Nanobody mutations at the active-site face of YneN

The target is the putative thiol:disulfide interchange protein YneN from Algoriphagus machipongonensis. Its site presents a mixed chemical problem: a tryptophan, a cysteine and prolines offer nonpolar surface, loop backbone offers hydrogen bonds, and several glutamates lie alongside. A binder has to cover the greasy parts without stranding polar groups away from water.

Target sequence: MLKDKLEDMEGNAFKLSDSEDQKLVVHFWATWCKPCIEELPALEKAELTLEQNNFRVLLVSEETTEEINDFLEKKKIDLESFRYKEALTNLKIYALPTTFVFNEKGEKTFSKTGRINWGSEEEIQEILNLPK

Starting nanobody (VHH): DVQLVESGGGLVQAGGSLGLSCAASGTISDGDRLGWYRQAPGKQREMVATSPTIGSTNYADSAKGRFTISRDNAKNTVYLQMNSLKPEDTAVYYCNYAKYISDDGYAIYWGQGTQVTVSS

Co-folded model of the target and the binder:
């Protein structure tokens, strides 16, 4: 489960109650993962559309909060970020980037390994139309 | 497919040192990344140290100052030198390899693990 193993950038635990009644786009990445990095600006732009449809976008990396913050600040990416405190394989993530989508009930409705074209209206609509 | 073979584990007394190695089949490329993770009894797997081909090494807080990751690209091998070992370092240590595939991302491979036991 994600909820007990996520820290925000200040080291506070992320609680599932903090995301109740929202859909979640959870995007797994790393500062050393070039394909992950290259899609972040487009994901940041897509966040506006996702938020208008009651999605919350979470960037999740297993790296330290200092590494994550330093990197995102230098790249001027303003996306809500978390550290996963364990190995990503504990979530059965064997490739980066990986994206999970959770509905308002906390059920995973989407899982994709590899890049998403966040600039594509068609691919964004696929996410918006996922089962409730 | 990439195969990873760890070696160097064993029993060591607290305060002692141990060196681990991991040999990868095939050639390690510029975009690839190697690292060490561990899993203690009853706990989940955690990162210990990672070494990208280019960029900075990373260490877990529990490893900083005591452990050193290094690599020999000619031998496709990554090493973990562990000094000042403590009983809480007892775990199965796993080699991890993030292989750059293409614009789609990285594929991640794991070794079978090597046991490290630190006695008091």
């Amino acid at each position: 489960m994600l909820k007990d193993k996520l820290e925000d950038m200040e080291g506070n635990a992320f609680k599932l109650s903090d995301s109740e009644d929202q859909k979640l786009v959870v995007h797994f990445w790393a500062t050393w993962c070039k394909p992950c990095i290259e899609e972040l600006p487009a994901l940041e732009k897509a966040e506006l559309t996702l938020e208008q449809n009651n999605f919350r976008v979470l960037l999740v990396s297993e790296e330290t909060t200092e590494e994550i913050n330093d990197f995102l600040e230098k790249k001027k990416i303003d996306l809500e970020s978390f550290r996963y405190k364990e190995a990503l394989t504990n979530l059965k993530i064997y490739a980066l980037p990986t994206t999970f989508v959770f509905n308002e009930k906390g059920e995973k409705t989407f899982s994709k390994t590899g890049r998403i074209n966040w600039g594509s209206e068609e691919e964004i609509q696929e996410i918006l139309n996922l089962p409730k | 497919d990439v195969q990873l073979v760890e070696s160097g584990g064993g029993l060591v007394q607290a305060g002692g040192s141990l060196g681990l190695s991991c040999a990868a089949s095939g050639t390690i490329s510029d975009g690839d990344r190697l690292g060490w993770y561990r899993q203690a009894p009853g706990k989940q797997r955690e990162m210990v140290a990672t070494s990208p081909t280019i960029g900075s090494t990373n260490y877990a807080d529990s490893a900083k100052g005591r452990f050193t990751i290094s690599r020999d690209n000619a031998k496709n091998t990554v090493y973990l030198q562990m000094n000042s070992l403590k009983p809480e370092d007892t775990a199965v240590y796993y080699c991890n390899y993030a292989k750059y595939i293409s614009d789609d991302g990285y594929a991640i491979y794991w070794g079978q693990g090597t046991q490290v036991t630190v006695s008091s």

All structures and binding outcomes here are computed, and none comes from an experiment. Numbering runs sequentially along each chain and follows no antibody scheme. Each mutant is built from and compared with the parent, the best design up to that point. Mutations are always in the binder.

Mutant 1. Aspartate goes in place of Asn58, a CDR2 residue that hydrogen-bonds to target Glu67. The mutant is expected to be a stronger binder and becomes the parent. Asp58 has no lasting partner in this model, while binder Arg45 gains a salt bridge to target Glu62 and binder Tyr100 leaves target Pro35. A shifted pose may be responsible, since the local contacts do not explain the gain.

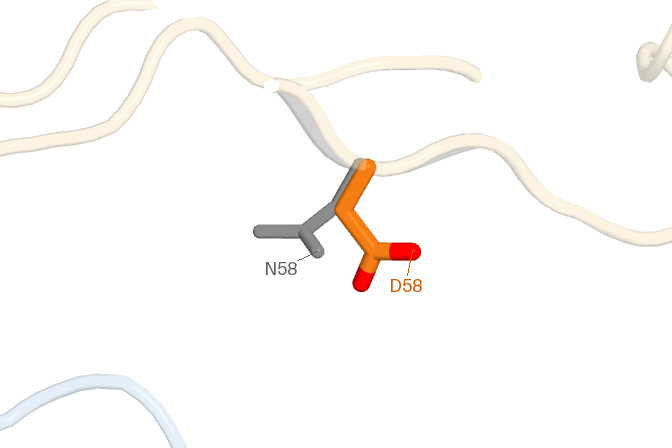
Aspartate in place of Asn58, with the old binder overlaid on the new pose and no target residue near enough to draw; close-ups show old side chains gray, new ones orange and target residues blue. Each close-up shows one of several predicted models, with close polar atoms joined by dashes; the text counts only contacts that most of the models share.

Mutant 2. Glycine goes in place of Arg33 in CDR1, which rests against target Trp32. This is predicted to weaken binding greatly, and the parent stays. No reliable pose emerges. Removing the whole side chain may uncover the indole ring or loosen the binder's backbone.

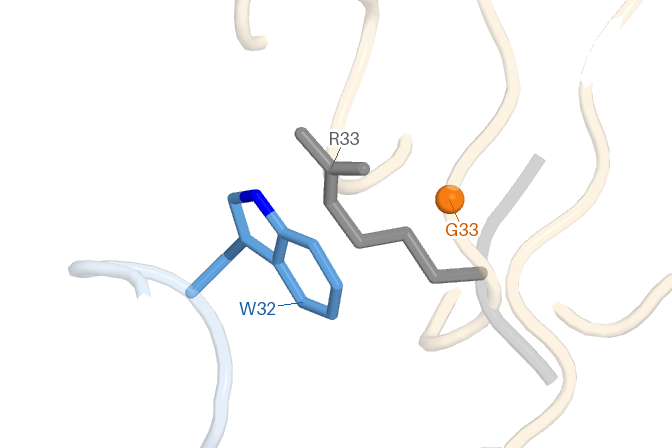
Glycine in place of Arg33, with target Trp32.

Mutant 3. Arginine goes in place of Ile108 in CDR3, which touches target Trp32, Tyr94 and Ala95 and pairs with the Tyr94 backbone. The result is expected to be a much weaker binder and is dropped. The model cannot place it with confidence, probably because a long, charged side chain suits this nonpolar patch poorly.

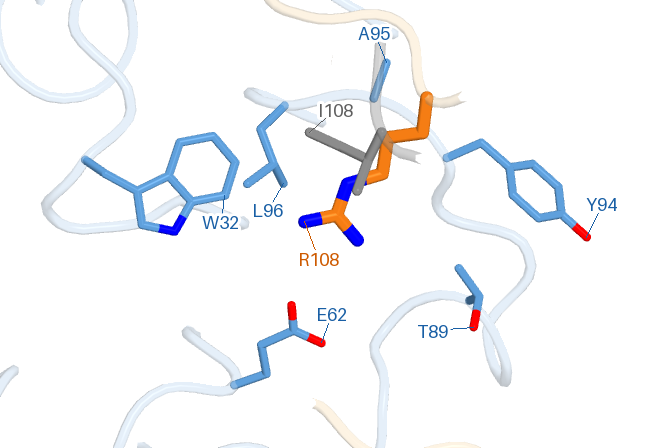
Arginine in place of Ile108, among target residues including Trp32, Tyr94, Ala95 and Leu96.

Mutant 4. Aspartate goes in place of Tyr106, whose CDR3 ring lies against target Trp32, Cys33 and Pro35 while its backbone bonds to target Leu96. The mutation is predicted to weaken binding sharply and is not kept. The pose becomes uncertain. A short carboxylate probably cannot cover the same surface and would be costly to bury.

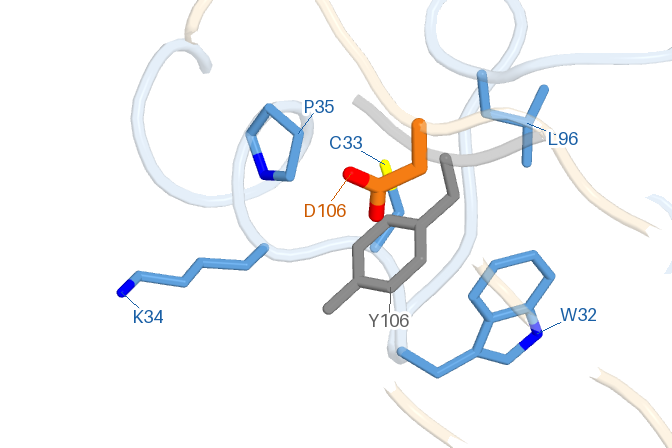
Aspartate in place of Tyr106, with target Trp32, Cys33, Lys34, Pro35 and Leu96.

Mutant 5. CDR3 takes asparagine in place of Asp104 and methionine in place of Gly105. Both old residues only graze target Pro35, Leu96 and Pro97, and Asp104 also brushes Gly114 and Arg115. The pair is expected to make a much stronger binder, and both carry forward. Asn104 hydrogen-bonds to the target Arg115 backbone, and Met105 lies over target Thr113 and Gly114. Binder Tyr100 regains Pro35, though the Arg45 salt bridge goes. The loop seems better anchored, but this mutant cannot divide the credit.

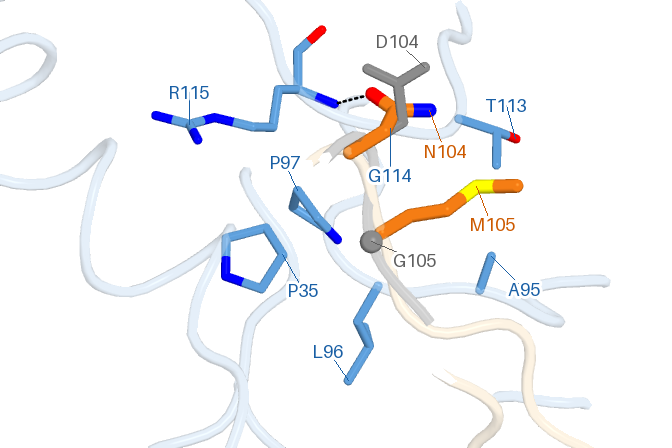
Asparagine and methionine in place of Asp104 and Gly105, near target Leu96, Thr113, Gly114 and Arg115.

Mutant 6. Arginine goes in place of Ser56, a CDR2 residue with no persistent target contact. It is predicted to weaken binding, so serine stays. Arg56 finds no partner either, and binder Arg45 gains contact with target Ala87. These contacts do not account for the loss.

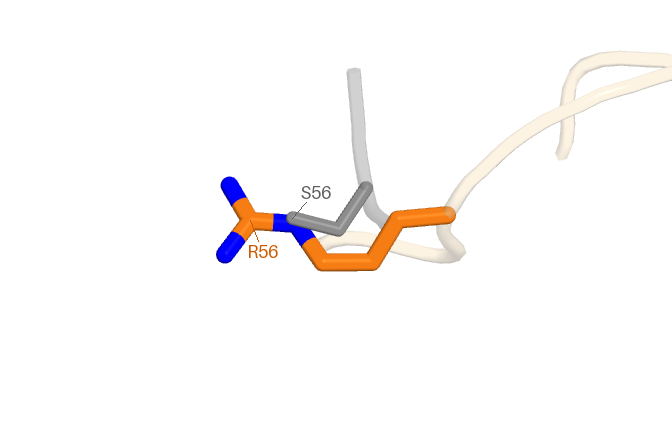
Arginine in place of Ser56, with no target residue close enough to show.

Mutant 7. Alanine goes in place of Arg33, and leucine in place of each of Tyr100, Ala107 and Ile108. On the target, Arg33 touches Trp32, Tyr100 touches Pro35, and Ala107 skims Tyr94 and Ala95. Ile108 meets Tyr94, Ala95 and Leu96 and bonds to the Tyr94 backbone. The combination is expected to be a stronger binder and becomes the parent. Ala33 and Leu100 keep their partners, Leu107 stays peripheral, and Leu108 retains only Tyr94, backbone bond included. Framework Tyr37 gains a hydrogen bond to target Glu62 and contact with target Ala87. No mutation is isolated, but the methyl of Ala33 appears sufficient against Trp32 here, in contrast to glycine earlier.

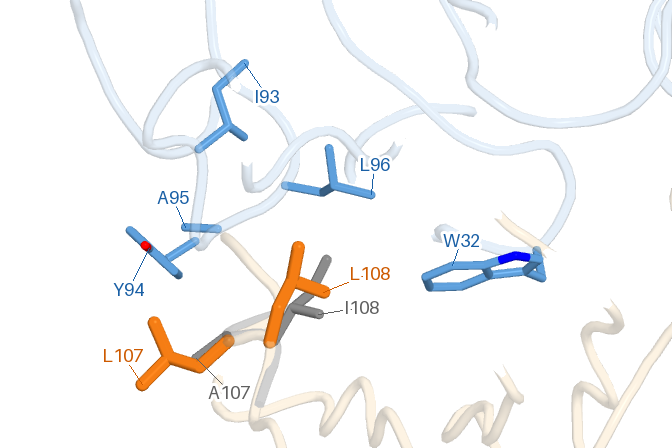
Leucines in place of Ile108 and Ala107, beside target Trp32, Ile93, Tyr94, Ala95 and Leu96.

Mutant 8. Histidine goes in place of Asp58, glutamate in place of Leu100, lysine in place of Asn104 and tyrosine in place of Leu107. In this parent Asp58 hydrogen-bonds to target Thr64, despite the like charges of target Glu63 and Glu67 nearby. Leu100 touches Pro35, Asn104 bonds to the Arg115 backbone, and Leu107 skims Tyr94 and Ala95. The set is predicted to weaken binding and is discarded. His58 bonds to Glu63 and reaches Trp32, Glu100 nearly leaves Pro35, and Lys104 moves to Thr113 and Gly114. Tyr107 meets Trp32 and Leu96 and pairs with the Tyr94 backbone. CDR3 seems to have slipped, perhaps losing more than it gains.

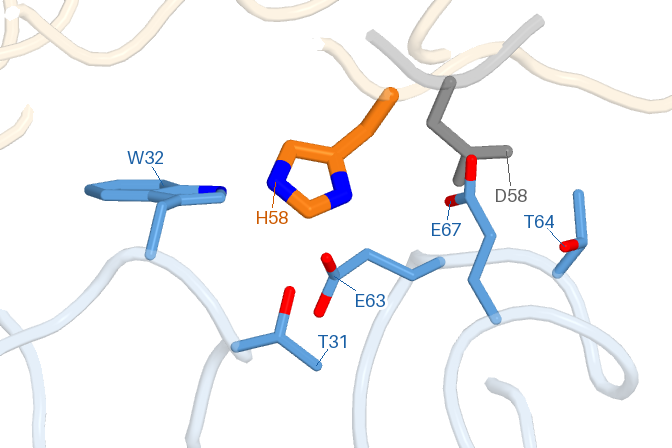
Histidine in place of Asp58, with target Thr31, Trp32, Glu63, Thr64 and Glu67.

Mutant 9. Histidine goes in place of Asn104, which holds the target Arg115 backbone, and leucine in place of Met105, which covers target Gly114. A much weaker binder is expected, and neither is kept. There is no dependable pose to inspect. The ring or the branched side chain may fit this stretch badly, but their effects cannot be separated.

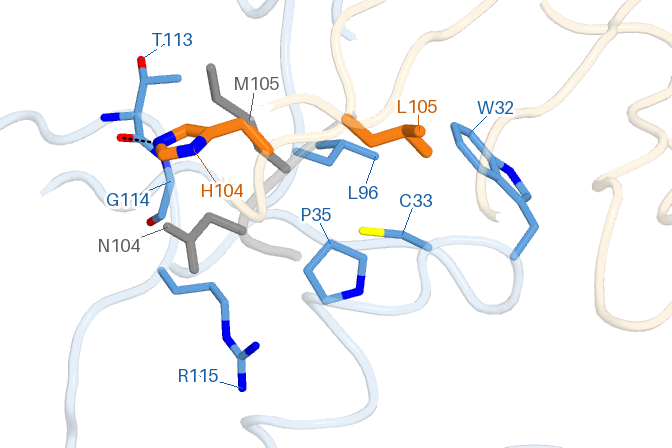
Histidine and leucine in place of Asn104 and Met105, near target Pro35, Leu96, Gly114 and Arg115.

Mutant 10. Serine goes in place of Gly31 in CDR1, which brushes target Trp32, and phenylalanine in place of Leu107, which skims target Tyr94 and Ala95. Together they are predicted to weaken binding greatly, and the parent stands. Neither new residue gains a firm contact, and binder Tyr106 loses its hydrogen bond to the Trp32 backbone. So large a drop is not well explained, though a changed loop shape is possible.

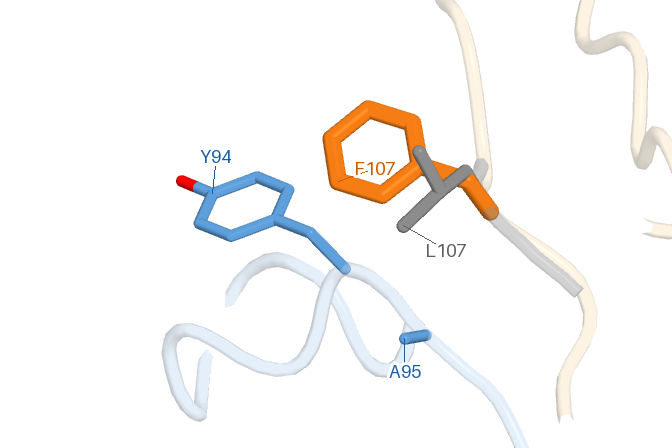
Phenylalanine in place of Leu107, with target Tyr94 and Ala95.

Mutant 11. Histidine goes in place of Asp58, isoleucine in place of Ala98, aspartate in place of Asn104 and leucine in place of Tyr106. The old residues respectively hold target Thr64, Trp32, Arg115 and the Trp32, Cys33 and Pro35 patch. This mutant is expected to be a far weaker binder and is set aside. His58 bonds to Glu67, Ile98 keeps Trp32, and Asp104 forms a salt bridge with Arg115. Leu106 keeps Cys33 and Pro35 but lets go of Trp32, and binder Lys64 loses its salt bridge to target Glu66. The missing tyrosine ring is one plausible cause.

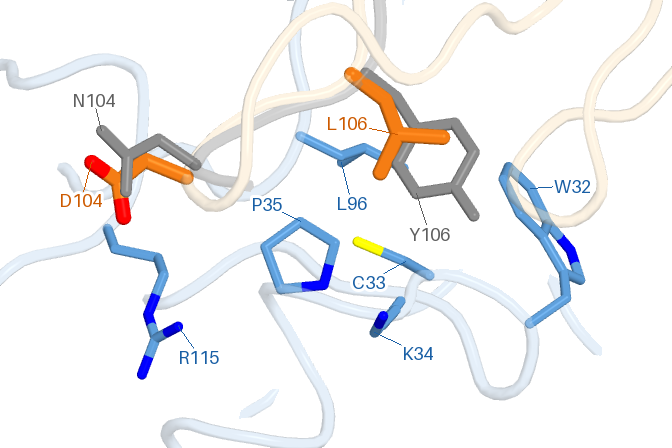
Leucine in place of Tyr106 and aspartate in place of Asn104, near target Trp32, Cys33, Pro35 and Arg115.

Mutant 12. Glutamate goes in place of Gly31, leucine in place of Pro52, serine in place of Tyr106 and phenylalanine in place of Leu107. Gly31 brushes target Trp32, Pro52 rests on it, Tyr106 spans it with Cys33 and Pro35, and Leu107 skims Tyr94 and Ala95. The mutations are predicted to weaken binding severely, and none survives. Glu31 stays marginal, Leu52 adds target Glu67, and Ser106 leaves the tyrosine's patch. Binder Met105 moves onto Trp32 and Cys33, Phe107 pairs with the Tyr94 backbone, and Asn104 releases Arg115. This suggests that CDR3 has slid out of register.

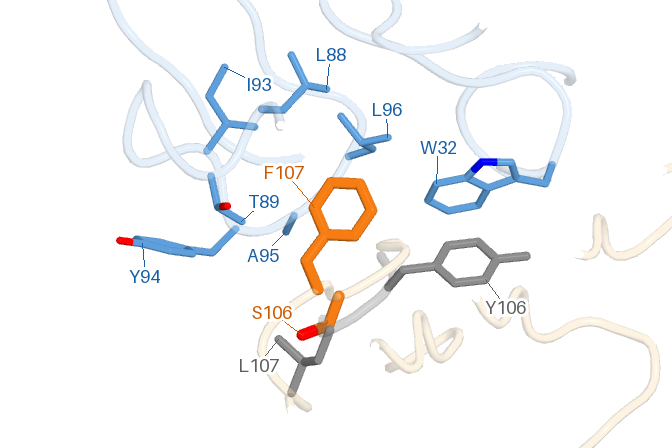
Phenylalanine in place of Leu107 and serine in place of Tyr106, with the old binder overlaid on the new pose near target Trp32, Tyr94 and Leu96.

Mutant 13. Asparagine goes in place of Asp58, the partner of target Thr64, and serine in place of Asp103, which grazes target Pro35 and Arg115. The outcome is expected to be a much weaker binder, so both aspartates stay. Asn58 makes no lasting contact and Ser103 remains marginal. Binder Lys64 loses target Glu66, and binder Tyr106 loses its bond to Trp32. Mutant 1 also favors aspartate at 58, although Ser103 may contribute here.

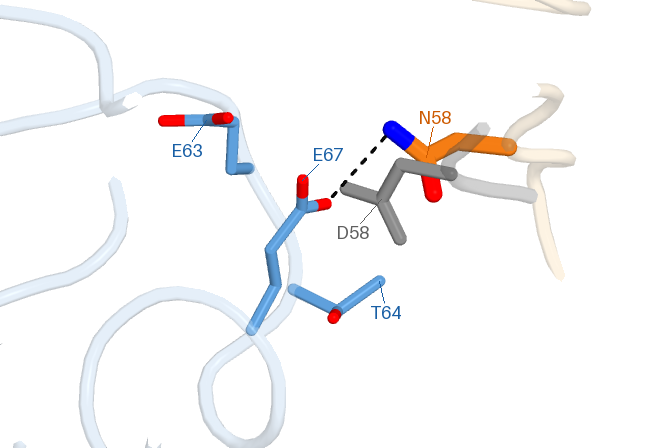
Asparagine in place of Asp58, with target Glu63, Thr64 and Glu67.

Mutant 14. Tyrosine goes in place of Thr50 in CDR2, which just reaches target Trp32, and glutamate in place of Asp58, which bonds to target Thr64. The pair is predicted to weaken binding greatly and is dropped. Tyr50 meets Trp32, but Glu58 has no stable partner. Framework Tyr37 and Gln44 lose packing against target Glu62, Ala87 and Glu86. Either larger side chain could be tilting the binder.

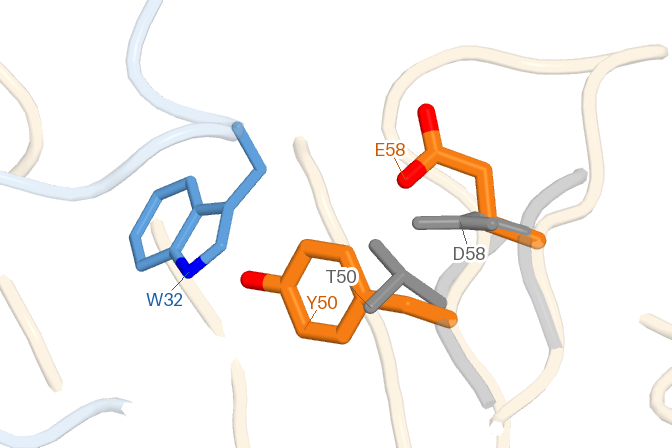
Glutamate in place of Asp58 and tyrosine in place of Thr50, with the old binder overlaid on the new pose beside target Trp32.

Mutant 15. Threonine goes in place of Ile54, valine in place of Leu100, aspartate in place of Asn104 and arginine in place of Tyr106. Ile54 brushes target Trp32, Leu100 touches Pro35, Asn104 holds Arg115, and Tyr106 covers Trp32, Cys33 and Pro35. A weaker binder is expected, leaving the parent unchanged. Thr54 stays marginal, Val100 loses Pro35, and Asp104 makes a salt bridge with Arg115. Arg106 keeps Trp32, Pro35 and the Leu96 backbone bond but loses Cys33 and the bond to Trp32. Its long side chain may partly stand in for the ring.

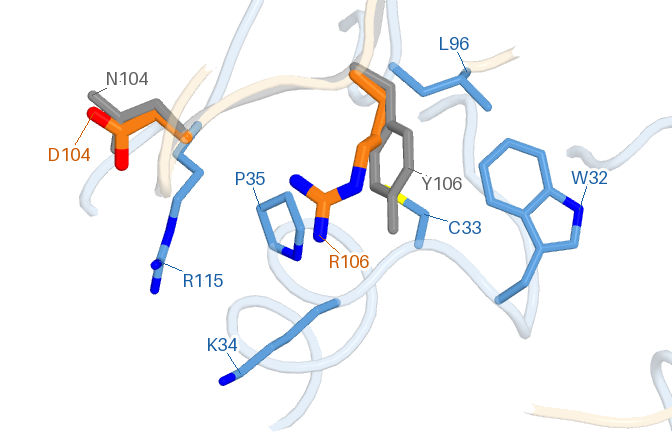
Arginine in place of Tyr106 and aspartate in place of Asn104, near target Trp32, Pro35, Leu96 and Arg115.

Mutant 16. Glycine goes in place of Ala98, whose methyl group at the base of CDR3 touches target Trp32. This is predicted to weaken binding sharply, and alanine stays. Gly98 makes no contact, and binder Arg45, Asp58 and Asn104 lose packing against target Thr89, Thr64 and Arg115 respectively. A gap beside the indole, or a floppier loop, may unsettle the wider interface.

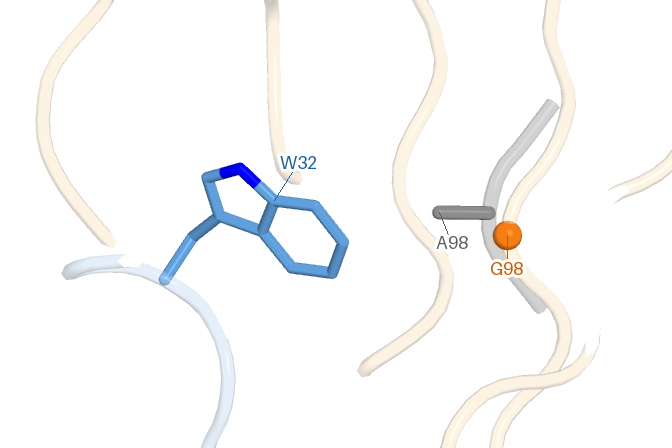
Glycine in place of Ala98, with target Trp32.

Mutant 17. Aspartate goes in place of Asn104, which touches target Arg115 and bonds to its backbone. Predicted binding is essentially unchanged, and the parent is retained. Asp104 keeps both interactions and forms no salt bridge here. The backbone bond seems to matter more than charge, which points indirectly to Met105 as the main gain in mutant 5.

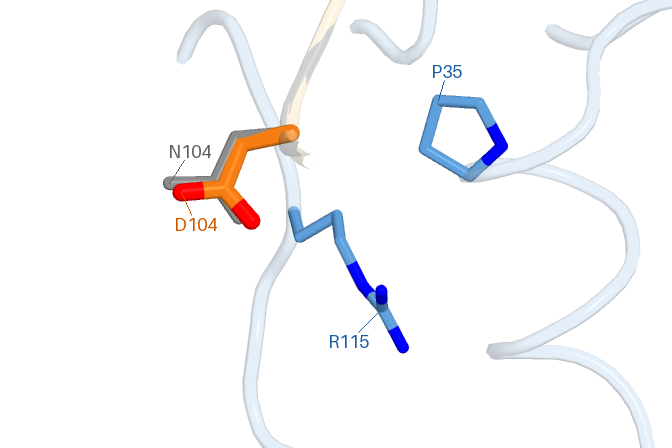
Aspartate in place of Asn104, with target Pro35 and Arg115.

The best design overall is mutant 7, which carries Ala33, Asp58, Leu100, Asn104, Met105, Leu107 and Leu108. Its interface is modelled with confidence, and it is expected to be a much stronger binder than the starting nanobody.

Final sequence: DVQLVESGGGLVQAGGSLGLSCAASGTISDGDALGWYRQAPGKQREMVATSPTIGSTDYADSAKGRFTISRDNAKNTVYLQMNSLKPEDTAVYYCNYAKLISDNMYLLYWGQGTQVTVSS

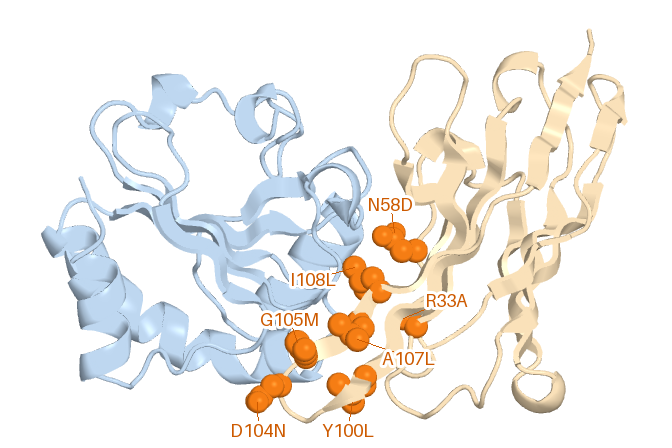
The final complex, with the target pale blue, the binder pale orange and side chains that differ from the start as orange spheres.

The predictions favor a binder that surrounds target Trp32 and lays CDR3 along the target's backbone at Tyr94, Leu96 and Arg115. Binder Ala33, Pro52 and Ala98 supply compact nonpolar contacts to Trp32, while Tyr106 bridges it to Cys33 and Pro35. Favored around these are leucine at 100 against Pro35, asparagine or aspartate at 104, methionine at 105 over Gly114, and an aliphatic residue at 108 against Tyr94. Aspartate is preferred at 58, where it bonds to target Thr64 despite the acidic surroundings. The binder's framework adds Tyr37, Gln44, Arg45, Lys64 and Trp110, none of them tested by mutation.

The predictions disfavor glycine at binder positions 33 and 98, aspartate at 106 and arginine at 56 or 108. Every mutant that replaces Tyr106 or Asp58, or puts an aromatic ring at 107, is also predicted to bind more weakly, although most of these carry other mutations too.